Shaping a minibinder for a bacterial Ig-like domain

The target is a bacterial Ig-like domain-containing protein from Lactobacillaceae, possibly shown as just one of its domains. The site is a surface of strands, loops and short helical turns, rich in serine and threonine. The starting binder, a helical protein of 71 residues, meets it mainly through its first and third helices and the loop before the third.

Target sequence: MASQASIDTKDSTLVAGPSTTWKVADNFVSATDEAGSALKLSDITVSGTVDPTKAGRYEVTYSYTDAAGNAVTKTATITVVASQASIDTKDST

Starting binder: SSSKSMSPAETLAAMYSIVSQGLKAGRTTEEIESALRRFIRRNMPGLDDEKEIEAQAKAIYKNYKKMAKKA

Computed backbone of the complex, before any changes:
């Protein structure tokens, strides 16, 4: 039987910079195990690489292995944009 | 440090290899988790929160053991 567990993620956008960071939770929304109970982020493995200091497109995959040993995965995209890409957006507030 | 990023599959396989080889060599859980944290710091440069790095090392170890015990 295929796994009944699920992982929900979201894509994100960061501005490249030496102080820009990425957190595991940034692209994670929620996950449920094979019984429908909520999974904690500590139960989820993230793989892939993100360099928030360099503009580019990055992918990370969240993985959970259920009690039967079946893996469930979901991939999220992180887009890192150059720090000087916008024109005059700071004045909007 | 490497200028090329690893794919999610390559990263995961490398981390699982660290666990399997550590267990084969008789290393303690702490030794294996320490090696995982070092790998994560080197290969996931955006992940700079030590608590998250520690949690990821534990999750990888746990998930590997569940996969290795499949029936």

All structures and shifts in binding here come from a computer model judging predicted interfaces, with nothing measured. Each mutant is built from and compared with the reference, the best design so far. Changes are always in the binder.

1. Q: What do P45I and Q56A do? Loop residue P45 grazes target V50 and D51, while Q56, in helix 3, packs against target T45 and V46 and hydrogen-bonds to the backbone of target I44 and V46. A: The pair is expected to hurt badly, and no reliable pose emerges. Alanine cannot make glutamine's side-chain bonds, a plausible cause, though the two changes are not separated.

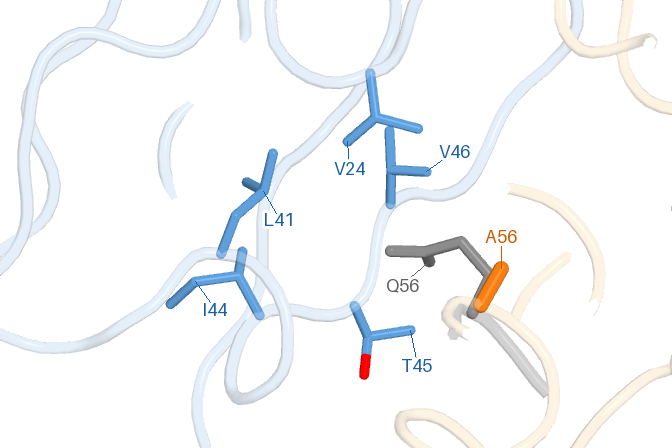
Q56A overlaid on the reference pose near target I44, T45 and V46, with the old side chain gray, the new one orange and target residues blue. Dashes in these pictures mark polar contacts in a single prediction; the text goes by what most predictions agree on, which may be fewer bonds.

2. Q: How do T11Q, P45V, K62R and K66R fare together? T11, in helix 1, rests on target S47, and P45 skims target V50 and D51. In helix 3, K62 forms a salt bridge with target D43, and K66 packs on target T65 and bonds to its backbone. A: They are expected to help, and all four enter the reference. Q11 and R62 hydrogen-bond to the backbone of target G48 and D43, respectively. V45 packs against target W22 and V50, R66 extends its reach to target D66 and A67, and binder G46 gains a backbone hydrogen bond with target V24. The broader contact may explain the gain, but no single change can be credited.

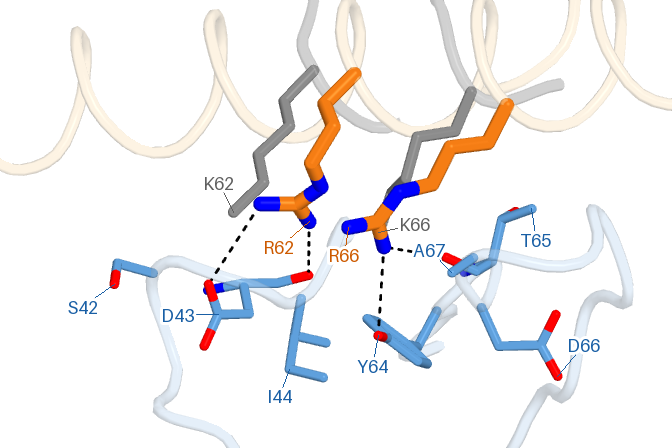
K66R and K62R beside target D43, T65, D66 and A67.

3. Q: What about N63S, where the helix 3 asparagine leans on target T65? A: This is expected to help, and it is carried forward. Serine hydrogen-bonds to target T65, probably because the shorter side chain places its hydroxyl at a suitable distance.

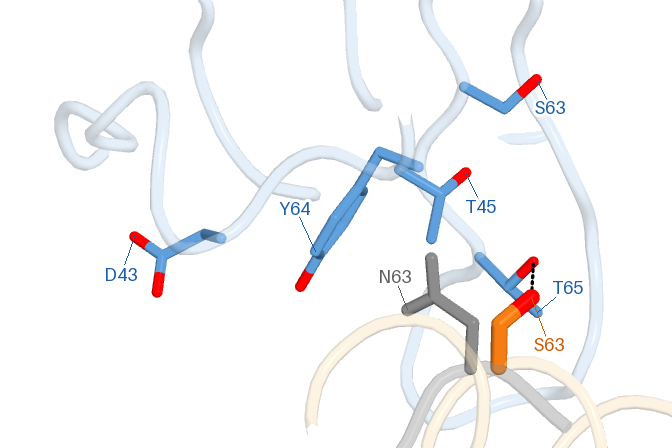
N63S near target S63, Y64 and T65.

4. Q: What follows from M6L, M15Q, A59S and K70A? M6 has no lasting contact, M15 brushes target V46 and S47, and A59 lies lightly over target S42 to T45. K70 packs against target G69 and hydrogen-bonds to target N70. A: The set is expected to hurt. L6 just reaches target T49, Q15 and S59 remain marginal, and A70 only grazes target A68 and G69. Losing the lysine's bond may matter, though binder P8 also stops packing on target S47.

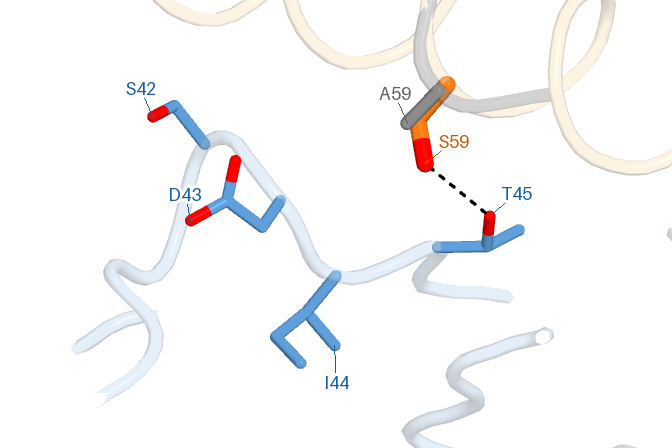
A59S over target S42, D43, I44 and T45.

5. Q: And K70A alone, at the helix 3 contact with target G69 and N70? A: By itself it is expected to hurt. Alanine still touches target G69 but cannot bond to target N70, suggesting that the lysine's long reach and polar tip are useful.

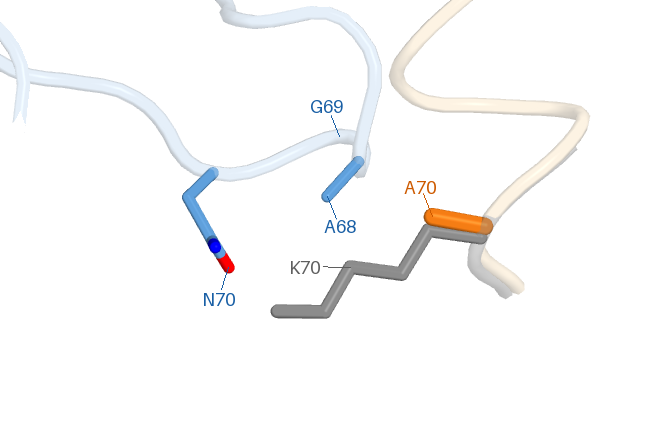
K70A beside target A68, G69 and N70.

6. Q: What happens with G46Y, E52W, Q56F and A59Q? G46 shares a backbone bond with target V24, E52 skims target K23, Q56 bonds to the backbone of target I44 and V46, and A59 grazes target S42 to T45. A: The combination is expected to hurt severely, leaving no trustworthy pose. Every replacement is larger, so crowding is possible, as is the loss of the glutamine's bonds.

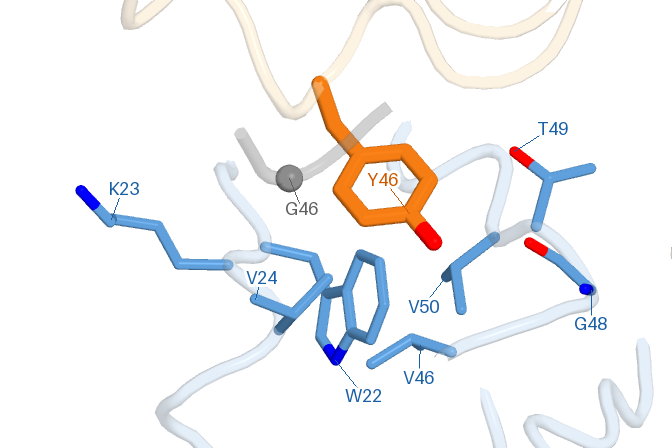
G46Y overlaid on the reference pose near target W22, K23, V24 and V50.

7. Q: How does M15R combine with K70A? M15, in helix 1, lightly touches target V46 and S47, and K70 holds target G69 and N70. A: Together they are expected to hurt greatly. R15 bonds to the backbone of target V46, and A70 rests on target A68. Binder P8 loses its backbone bond to target S47, and binder G46 switches from target V24 to V50, so the interface seems to shift.

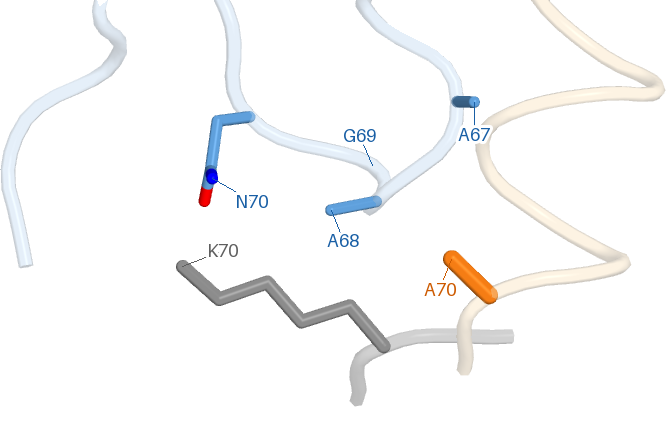
K70A near target A67, A68, G69 and N70.

8. Q: What does Q56F do alone, where glutamine packs on target T45 and V46 and bonds to the neighboring backbone? A: It is expected to hurt sharply, and the model finds no dependable pose. An amide can pair with exposed backbone groups and a phenyl ring cannot, so Q56 looks like an anchor.

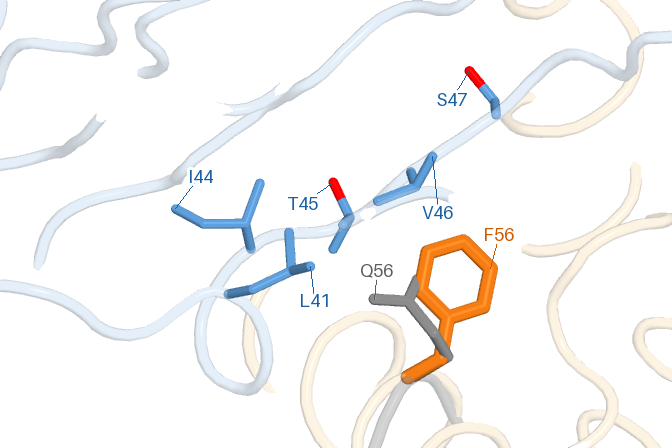
Q56F overlaid on the reference pose beside target I44, T45 and V46.

9. Q: And M15R alone, given methionine's faint contact with target V46 and S47? A: Here it is expected to hurt a great deal. Arginine bonds to target S47 and the backbone of target V46, but binder G46 again trades target V24 for V50, and binder M67 leaves target T65. In this reference, the new bonds may come at the cost of better contacts elsewhere.

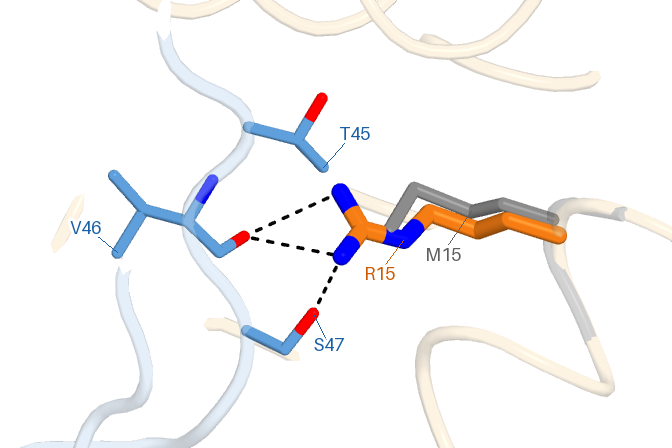
M15R beside target T45, V46 and S47.

10. Q: What comes of R66V, where arginine lies across target T65, D66 and A67 and bonds to the T65 backbone? A: The change is expected to hurt. Valine still packs on target T65 and A67 but loses the bond and the contact with target D66. A long hydrogen-bond donor seems to suit this spot better.

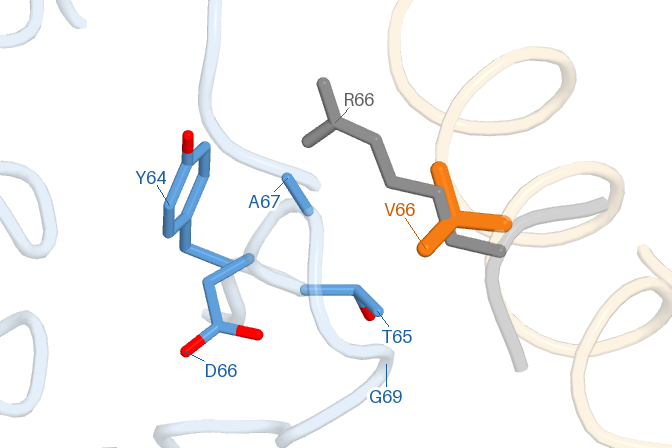
R66V against target T65, D66 and A67.

11. Q: What about M15D with Q56P? M15 grazes target V46 and S47, while Q56 grips target I44 to V46. A: These are expected to hurt heavily. The binder takes a different pose, with D15 forming a salt bridge to target R57 and P56 packing on target D11 and T77. Proline lacks the amide and tends to distort helices, which may dislodge the binder, although the aspartate could contribute.

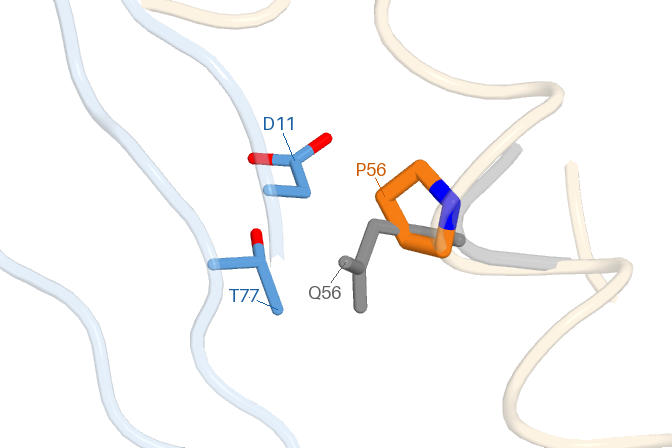
Q56P near target D11 and T77, with the reference binder overlaid on the mutant's pose.

12. Q: How do L47F and I60T fare? Loop residue L47 packs against target V24, and I60, in helix 3, against target T45. A: The pair is expected to help and becomes part of the reference. F47 stays on target V24, T60 adds a hydrogen bond to target T45 while still packing there, and binder A59 settles against target D43. Either the ring's larger nonpolar surface or the threonine's hydroxyl could be responsible.

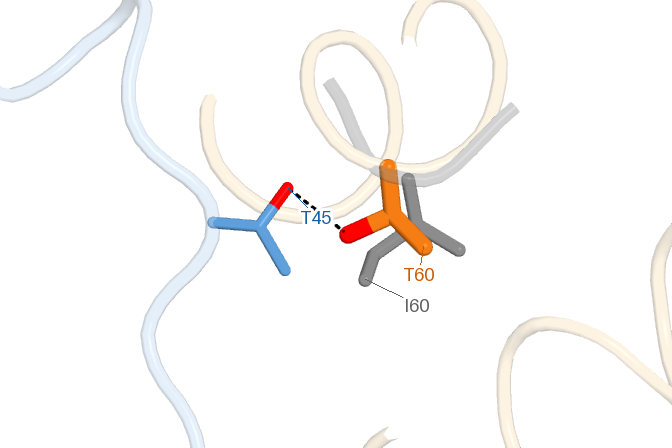
I60T beside target T45.

13. Q: Does K51E matter, at a helix 3 position with no lasting target contact? A: It is expected to make little difference, and the reference stands. Glutamate makes no steady contact either, so the target probably hardly senses the reversed charge.

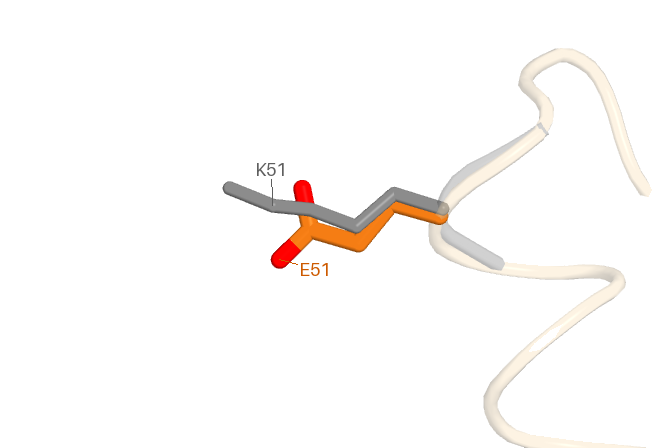
K51E, with no target residue near enough to draw.

14. Q: What do A9K and M15R do in helix 1? A9 has no stable contact, and M15 skims target T45 to S47. A: Binding is expected to stay about the same, and neither is kept. K9 finds no partner, and R15 again bonds to target V46 and S47. Binder P8 loses its bond to target S47, while binder V45 gains one to target V50. Unlike in mutant 9, binder G46 is not pulled from target V24, which may explain the milder result, but both A9K and the newer reference could play a part.

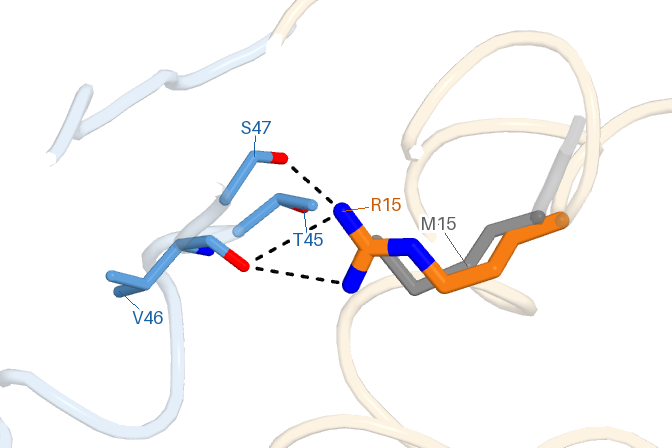
M15R near target T45, V46 and S47.

15. Q: What results from Q11H, N43D, F47R and M67W? Q11 bonds to the backbone of target G48, N43 in helix 2 brushes target T49, F47 covers target V24, and M67 packs on target T65. A: The group is expected to hurt. H11 keeps the bond and adds packing on target S47 and T49, D43 remains peripheral, and R47 still meets target V24. However, W67 only grazes target T65 and G69, and binder G46 loses its bond with target V24. These losses may outweigh the gains, with no one change clearly to blame.

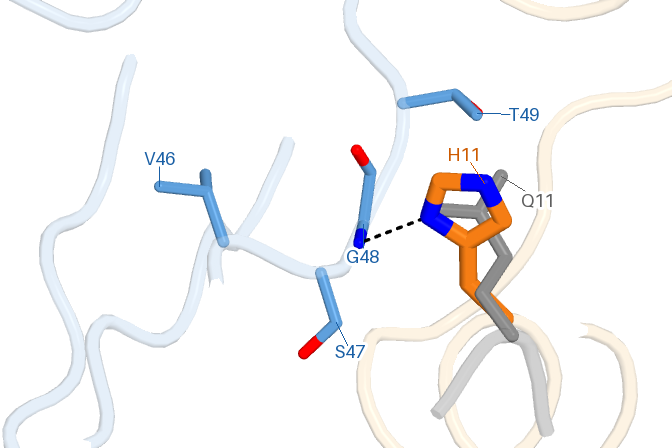
Q11H beside target S47, G48 and T49.

16. Q: What about T60R, where threonine both packs against and hydrogen-bonds to target T45? A: It is expected to hurt. Arginine still packs there but bonds instead to target S47 and the backbone of target V46. Binder P8 loses its bond to target S47, and binder M67 leaves target T65. A compact side chain probably fits here with less disturbance.

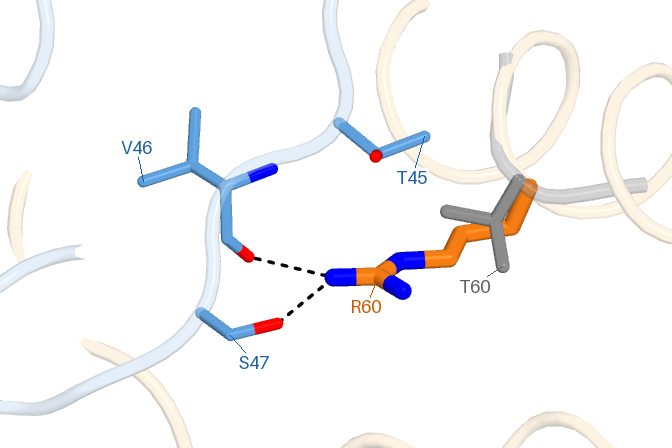
T60R alongside target T45, V46 and S47.

17. Q: What does A55S do, where the helix 3 alanine rests on target S42? A: It is expected to be roughly neutral and is not adopted. Serine packs in the same place, apparently without putting its hydroxyl to use.

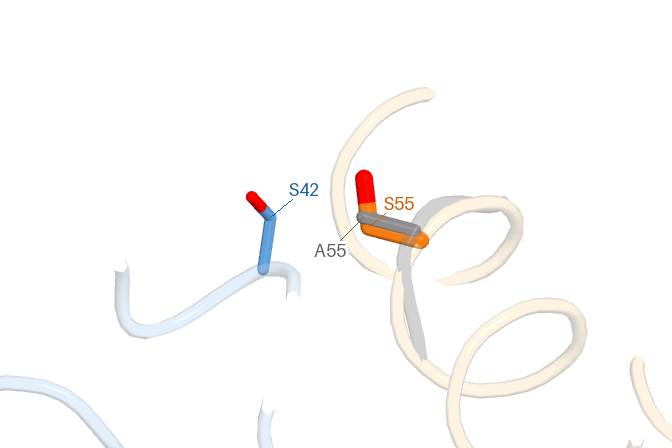
A55S beside target S42.

The best design is mutant 12, which carries T11Q, P45V, L47F, I60T, K62R, N63S and K66R. Its interface is modelled with confidence, and it is predicted to bind far better than the start.

Final binder: SSSKSMSPAEQLAAMYSIVSQGLKAGRTTEEIESALRRFIRRNMVGFDDEKEIEAQAKATYRSYKRMAKKA

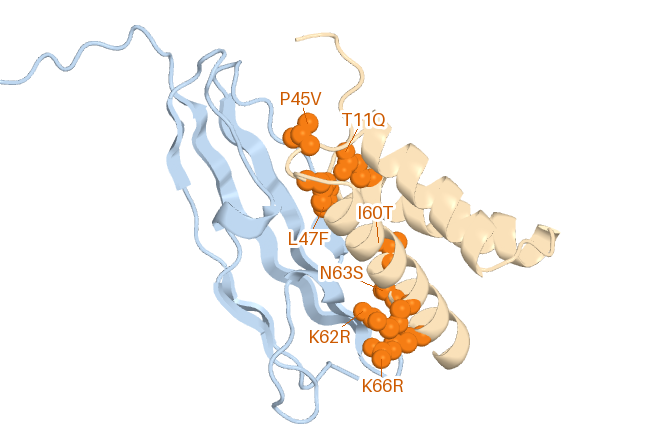
The whole final complex, with the target pale blue, the binder pale orange and side chains that differ from the start as orange spheres.

What does this target want? The predictions favor a helix offering hydrogen bonds along the target's strands. Binder Q56 bonds to the backbone of target V46, and small hydroxyl residues at binder 60 and 63 pair with target T45 and T65. Long basic side chains suit binder 62, opposite target D43, binder 66, over target Y64 to A67, and binder 70, at target N70. In the binder's loop, nonpolar V45 and F47 cover target W22 and V24, G46 bonds backbone to backbone with target V24, and D48 pairs with target K23. Binder P8 and Q11 hold target S47 and G48. The support is clearest for binder 56, 63, 66 and 70, where single changes isolate the effect.

The predictions argue against replacing binder Q56, trimming binder 66 or 70 to a small nonpolar residue, or placing arginine at binder 60. Arginine at binder 15 is at best neutral, showing that extra hydrogen bonds need not improve predicted binding.